The target is heat shock protein 15.

Target sequence: MAADEKVRIDKWLWAARFYRTRSLAKEAIEGGKVHCEGVRVKVSKEVRPGMVFTIRQGFDEKTVTVKALSDVRGPATVAQMLYEETAESITQREQLTANRQAQNLAHPDHRPSKKDRRQIHKFQDSWK

Starting minibinder sequence: PPQPPLPPDASPEEIEDYLDEEQTINAEMYDYLMAKGGDPEEVERTYMYYTNLLQSLKRALRQQ

This is the structural model for those sequences.
Amino acid sequence: MAADEKVRIDKWLWAARFYRTRSLAKEAIEGGKVHCEGVRVKVSKEVRPGMVFTIRQGFDEKTVTVKALSDVRGPATVAQMLYEETAESITQREQLTANRQAQNLAHPDHRPSKKDRRQIHKFQDSWK
Amino acid sequence: PPQPPLPPDASPEEIEDYLDEEQTINAEMYDYLMAKGGDPEEVERTYMYYTNLLQSLKRALRQQ
């Protein structure tokens, strides 16, 4: 890829499979879920290799370094070649996952019982 | 689900957004057919056909 290729951040996020559609990527950017080196980005921000983005996806937050540019969404194996998540980001996500699991074990009354699942299935079937 | 049709006076930006949404559907179909055990050569050929078509349309749009 040429060094002067222009790729907007909304297209790159979509191509890298952080968001399923360009519309969702635009919504995430407009909602402040994407930062470049701590600065909230605009939808039109141009991406270059070596830039570092922090991307929030629900409860997860990833910090990634851009390795390659693309404005075309492809298979997952191609998409993961476009970036590399930082080691700190991976460690932080794994710690947050462990904390959520510990909280779930501490509050078992929020877990649906077998009886509750049966009633949920009955309710869902009545909507068909 | 299929996208709503473009209005006849859609801007070049709206047309490009539509084409990129078609590419999302194309990539989703690739994932689906591979997961269902589709022939990898046939699935990739179909995926590449639509990808190349959509990219050609986007290129033509940008050169207007």
């Amino acid at each position: 890829m040429a060094a002067d290729e222009k790729v907007r951040i909304d297209k790159w996020l979509w191509a890298a499979r952080f968001y399923r559609t360009r519309s969702l990527a635009k919504e995430a950017i407009e909602g402040g879920k994407v930062h470049c080196e701590g600065v909230r980005v605009k939808v039109s921000k141009e991406v270059r290799p070596g830039m570092v983005f922090t991307i929030r996806q629900g409860f997860d937050e990833k910090t990634v370094t851009v390795k390659a540019l693309s404005d075309v969404r492809g298979p997952a194996t191609v998409a993961q070649m476009l970036y590399e998540e930082t080691a700190e980001s991976i460690t932080q996500r794994e710690q947050l996952t462990a904390n959520r699991q510990a909280q779930n074990l501490a509050h078992p009354d929020h877990r649906p019982s077998k009886k509750d699942r049966r009633q949920i299935h009955k309710f869902q079937d009545s909507w068909k | 689900p299929p996208q709503p049709p473009l209005p006849p006076d859609a801007s070049p930006e709206e047309i490009e957004d539509y084409l990129d949404e078609e590419q999302t559907i194309n990539a989703e179909m690739y994932d689906y057919l591979m997961a269902k055990g589709g022939d990898p050569e046939e699935v990739e050929r179909t995926y590449m056909y639509y990808t190349n078509l959509l990219q050609s349309l986007k290129r033509a749009l940008r050169q207007q």

Every structure and every effect on binding described here is a computed prediction, not a measurement.

## Trial 1: Glu16 and Gln55

What happens on changing the binder's glutamate 16 to glutamine and glutamine 55 to phenylalanine? Glu16 forms a salt bridge with target Lys11, and Gln55 rests against target Val72.

The pair is predicted to be harmless but no improvement, so the start remains the running best. Neither new residue keeps a steady contact, and the binder shifts, gaining hydrogen bonds elsewhere that may offset its losses.

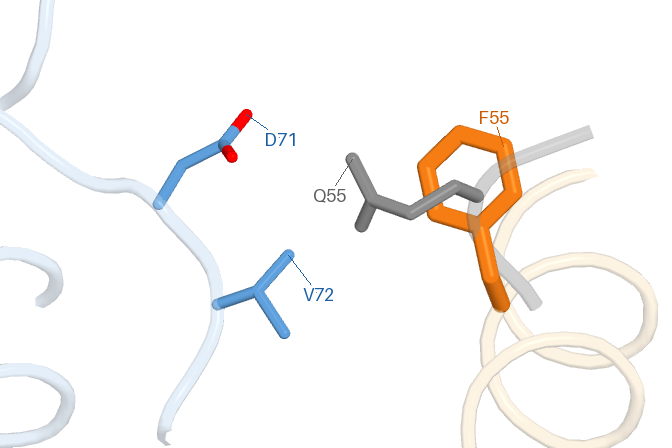
Glutamine 55 to phenylalanine, with the old side chain gray, the new one orange, and target Asp71 and Val72 blue. Throughout, dashed lines are the polar contacts of just the one model drawn; only those that persist from model to model count as bonds in the text.

## Trial 2: Glu28

How does glutamate 28 to glutamine fare? The binder's glutamate makes a salt bridge with target Arg20.

Predicted binding is weaker, and the binder cannot be placed reliably. Glutamine is similar in size but neutral, which suggests that the charge matters.

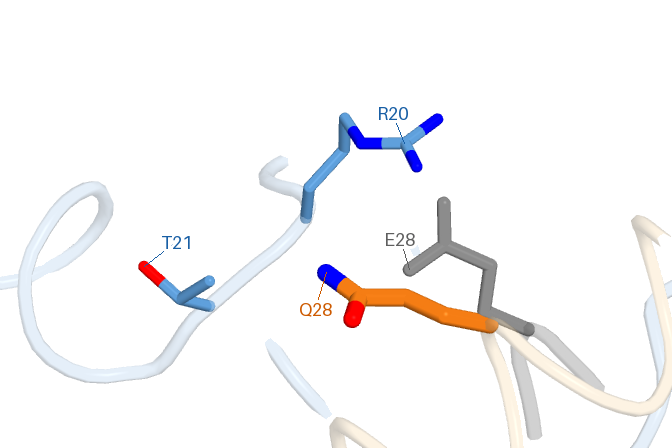
Glutamate 28 to glutamine, beside target Arg20 and Thr21.

## Trial 3: Asp17 and Gln23

What about aspartate 17 to tyrosine with glutamine 23 to phenylalanine? Asp17 pairs with target Arg22 and Lys26. Gln23 lies against target Trp14 and Val72 and hydrogen-bonds to the backbone of target Arg73.

The variant scores below the running best, with no dependable binding arrangement. Lost polar contacts or added bulk at either position could be responsible.

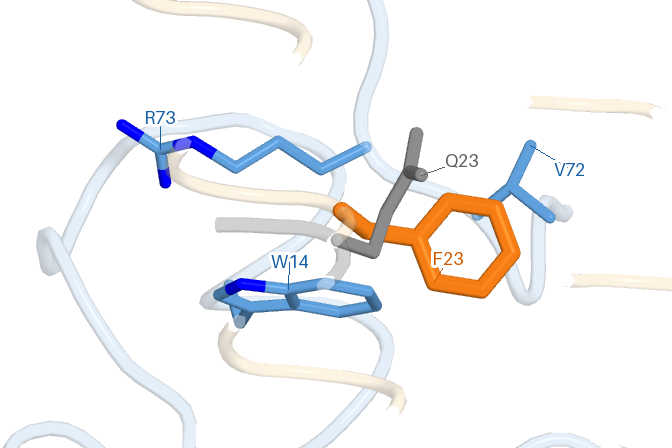
Glutamine 23 to phenylalanine, with target Trp14, Val72 and Arg73.

## Trial 4: Glu21 and Ala27

What follows from glutamate 21 to arginine plus alanine 27 to serine? Glu21 only grazes target Arg20 and Thr21, while Ala27 sits against target Arg73.

Together they are predicted to be helpful, and both carry forward. Arg21 leans on target Thr21, and Ser27 hydrogen-bonds to target Arg17 and Arg73 and touches Gly74. Binder Asp31 gains a hydrogen bond to the backbone of target Ala76, though Asp17 loses its bridge to target Arg22. A small hydroxyl plausibly suits this arginine-rich spot, but neither mutation can take sole credit.

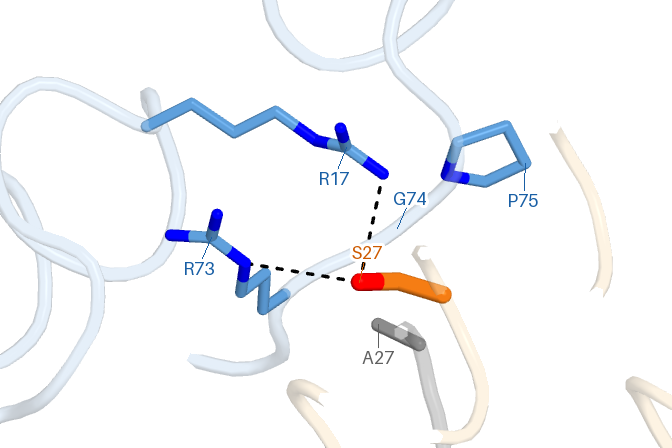
Alanine 27 to serine, among target Arg17, Arg73, Gly74 and Pro75.

## Trial 5: Arg21 and Asp31

How does the binder respond to arginine 21 to alanine and aspartate 31 to glutamate? Arg21 contacts target Thr21, and Asp31 links target Arg17 and the Ala76 backbone.

Predicted binding is far weaker, and the binder's position becomes uncertain. Glutamate keeps the charge but may be too long for those partners, although losing Arg21 could also contribute.

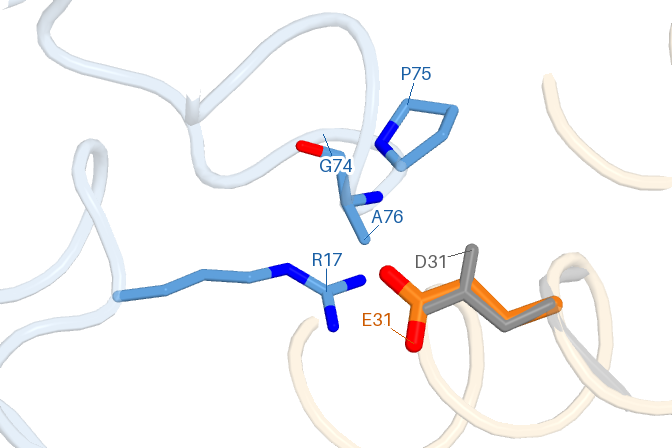
Aspartate 31 to glutamate, overlaid on the earlier pose near target Arg17 and Ala76.

## Trial 6: Asp17 and Asp31

What do aspartate 17 to glutamate and aspartate 31 to leucine do? In the running best, Asp17 hydrogen-bonds to target Ser23, while Asp31 holds target Arg17 and Ala76.

The combination is predicted to be very damaging, and no trustworthy complex emerges. Leucine's side chain can form neither a salt bridge nor a hydrogen bond. Two large setbacks now implicate Asp31, though neither isolates it.

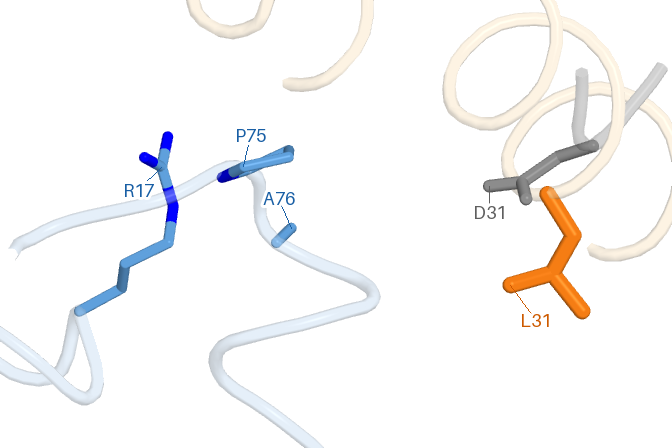
Aspartate 31 to leucine, with target Arg17, Pro75 and Ala76.

## Trial 7: Pro1 and Leu54

What comes of proline 1 to glycine and leucine 54 to isoleucine? Neither the binder's first residue nor Leu54, in its second helix, touches the target steadily.

This design scores above the running best and replaces it. The binder shifts and Ile54 meets target Ile120, while Gly1 has no lasting contact. The hydrophobic pairing may help, but the two mutations are not tested separately.

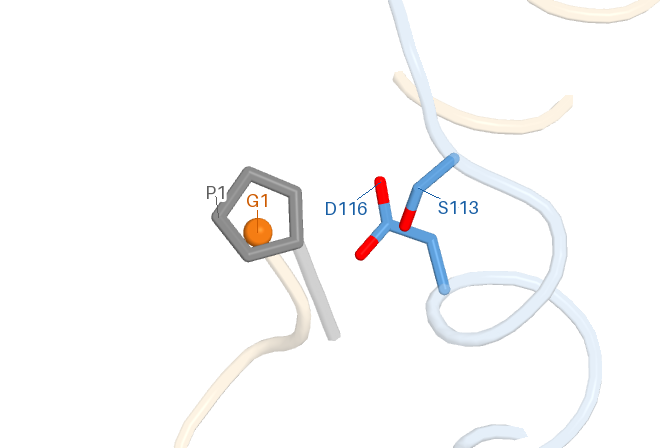
Proline 1 to glycine near target Ser113 and Asp116, with the old binder overlaid on the new pose.

## Trial 8: Gln63

Does glutamine 63 to alanine matter? Gln63 sits at the end of the binder's second helix without a regular target partner.

The mutation is predicted to be tolerated, with no gain, and is not kept. The pose moves, but alanine finds no partner either, which probably explains the tie.

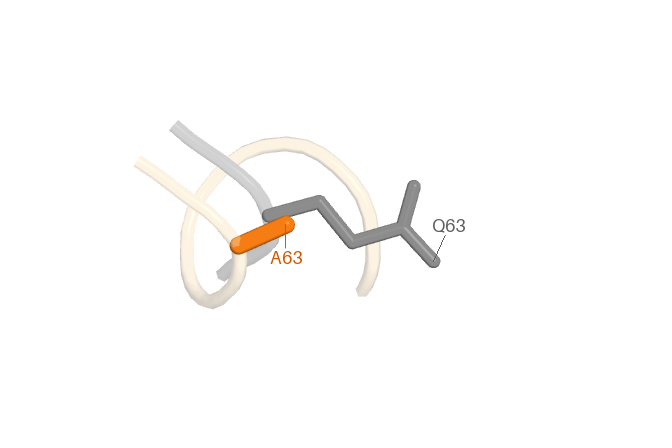
Glutamine 63 to alanine, with no target residue close enough to draw.

## Trial 9: Arg21

What is the effect of arginine 21 to proline? This residue in the binder's first helix rests on target Thr21.

The variant scores far below the running best and cannot be positioned with confidence. Proline lacks the backbone hydrogen that helices rely on, so it likely distorts the main binding helix.

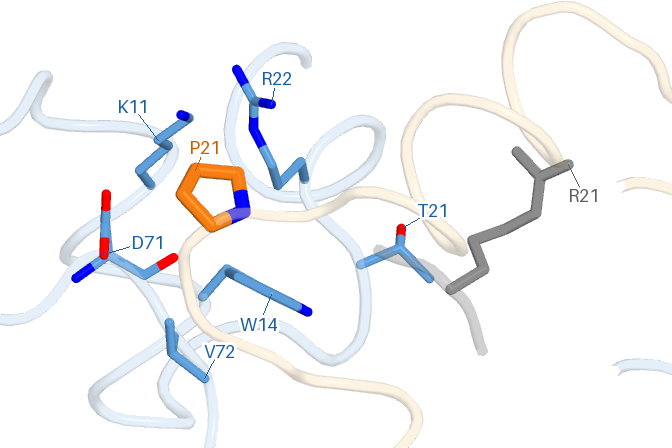
Arginine 21 to proline, overlaid on the earlier pose with target residues including Trp14, Thr21 and Arg22.

## Trial 10: Gly1 and Gly38

How do glycine 1 to proline and glycine 38 to valine play out? Both are binder loop residues with no stable target contact.

The pair is predicted to be harmful. Neither replacement engages the target, although the binder shifts and its Tyr47 gains a hydrogen bond to the backbone of target Arg73. The contacts do not explain the decline.

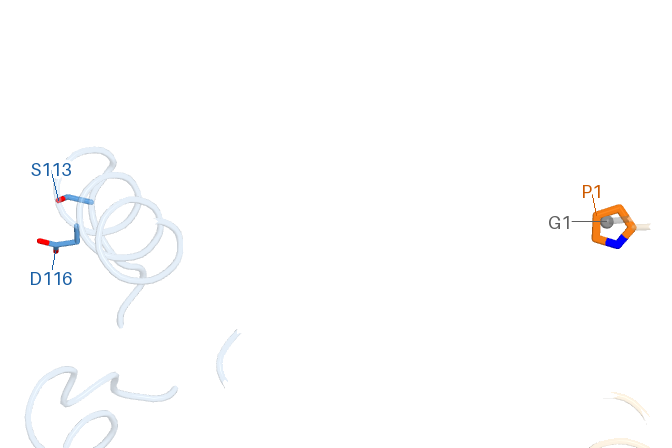
Glycine 1 to proline, near target Ser113 and Asp116.

## Trial 11: Glu22 and Ser27

What if glutamate 22 to methionine accompanies serine 27 to alanine? Glu22 brushes target Gln119 and Ile120, and Ser27 hydrogen-bonds to target Arg17 and Arg73.

Predicted binding is about the same, so the running best stands. Met22 nestles against target Arg117, Gln119 and Ile120. Ala27 keeps the packing and the backbone hydrogen bond to target Arg17 but loses the hydroxyl's bonds. Gains may cancel losses, or the hydroxyl may matter little.

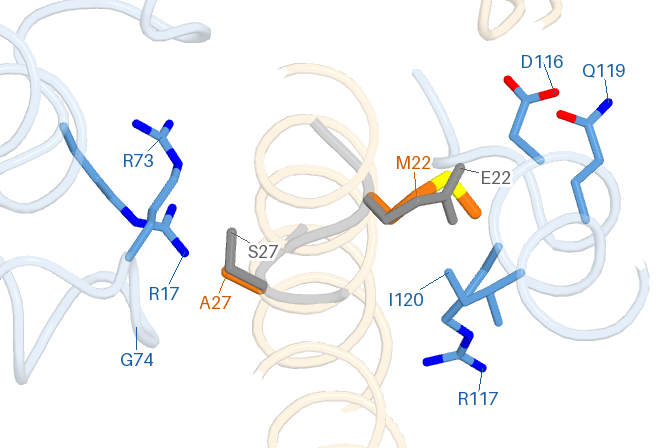
Serine 27 to alanine and glutamate 22 to methionine, with target residues including Arg17, Arg73, Arg117 and Ile120.

## Trial 12: Tyr47 and Leu57

Where do tyrosine 47 to glycine and leucine 57 to alanine lead? In the binder's second helix, Tyr47 covers target Gly74 and Pro75, and Leu57 meets target Phe123.

These mutations are predicted to be very harmful. Both positions lose their contacts and the binder shifts. Lost packing is a likely cause, and glycine may also loosen the helix.

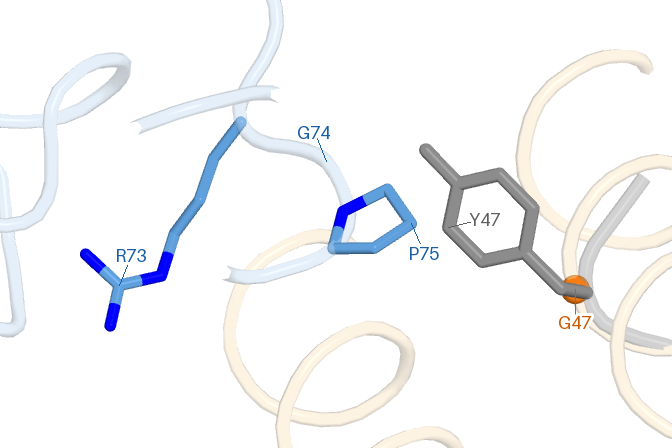
Tyrosine 47 to glycine, beside target Arg73, Gly74 and Pro75.

## Trial 13: Thr51

What does threonine 51 to histidine bring? Thr51, in the second helix, makes only glancing contact with target Val72.

Histidine is predicted to be advantageous and joins the running best. It too only skims target Val72, and some packing against target Arg73 and Gly74 disappears elsewhere, so the contacts leave the gain unexplained.

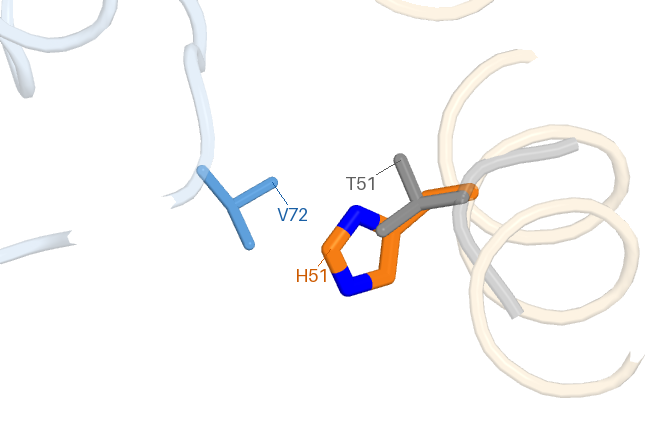
Threonine 51 to histidine, near target Val72.

## Trial 14: Gln23

How does glutamine 23 to tyrosine compare? Gln23 touches target Trp14 and Val72 while hydrogen-bonding to the target's Arg73 backbone.

Predicted binding is much weaker. Tyrosine retains the packing but not the hydrogen bond, and binder Glu16 loses a salt bridge to target Arg22. As with phenylalanine earlier, a ring seems a poor substitute for glutamine's amide.

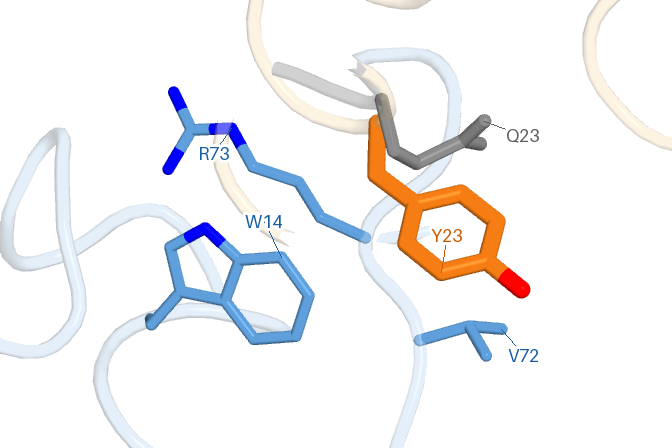
Glutamine 23 to tyrosine by target Trp14, Val72 and Arg73, with the old binder overlaid on the new pose.

## Trial 15: Thr24

And threonine 24 to tyrosine? Thr24 hydrogen-bonds to target Trp14 and the Arg20 backbone, and fits against target Arg20 and Arg73.

The design scores far below the running best, with no reliable placement. The ring is probably too large for this snug site.

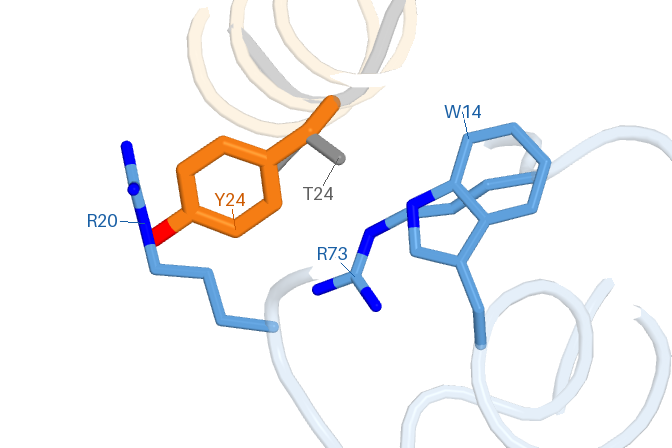
Threonine 24 to tyrosine, overlaid on the earlier pose among target Trp14, Arg20 and Arg73.

## Trial 16: Tyr47

What happens with tyrosine 47 to valine? In the running best, Tyr47 lies against target Pro75.

Valine is predicted to be highly damaging, leaving the binding mode uncertain. Aromatic rings stack well on proline, and valine, like glycine before it, probably cannot reach.

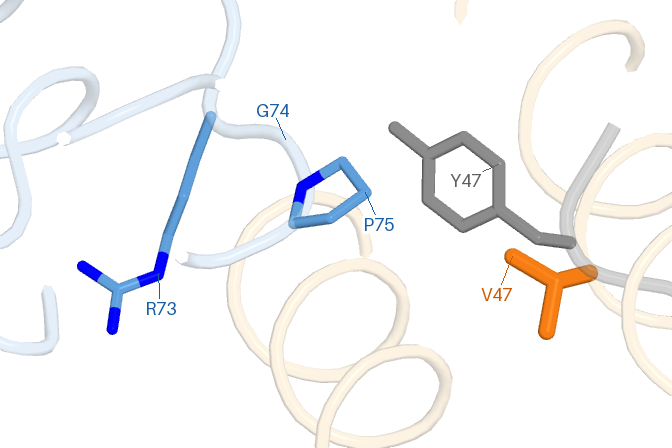
Tyrosine 47 to valine, overlaid on the earlier pose beside target Arg73, Gly74 and Pro75.

## What the predictions favor

The best design comes from trial 13. It carries Gly1, Arg21, Ser27, His51 and Ile54, scores far above the start and has a confidently predicted interface.

Final sequence: GPQPPLPPDASPEEIEDYLDREQTINSEMYDYLMAKGGDPEEVERTYMYYHNLIQSLKRALRQQ

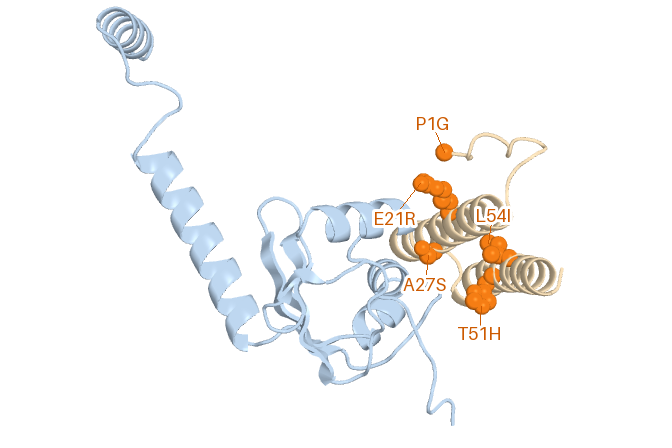
The whole final complex, with the target pale blue, the binder pale orange and side chains that differ from the start as orange spheres.

The predictions favor a first helix that offers acids to the target's basic residues: Glu28 for target Arg20, probably the short Asp31 for target Arg17 and, less decisively, Glu16 for target Lys11 and Arg22. Around target Trp14 and Arg73, they prefer compact hydrogen-bonding side chains, Gln23 and Thr24, with a small residue at binder position 27. On the second helix, they favor the ring of Tyr47 against target Pro75, along with His51 for reasons that remain unclear.

They argue against aromatic bulk at binder positions 23 and 24, neutralizing Glu28, replacing Asp31, shrinking Tyr47 and placing proline within the first helix.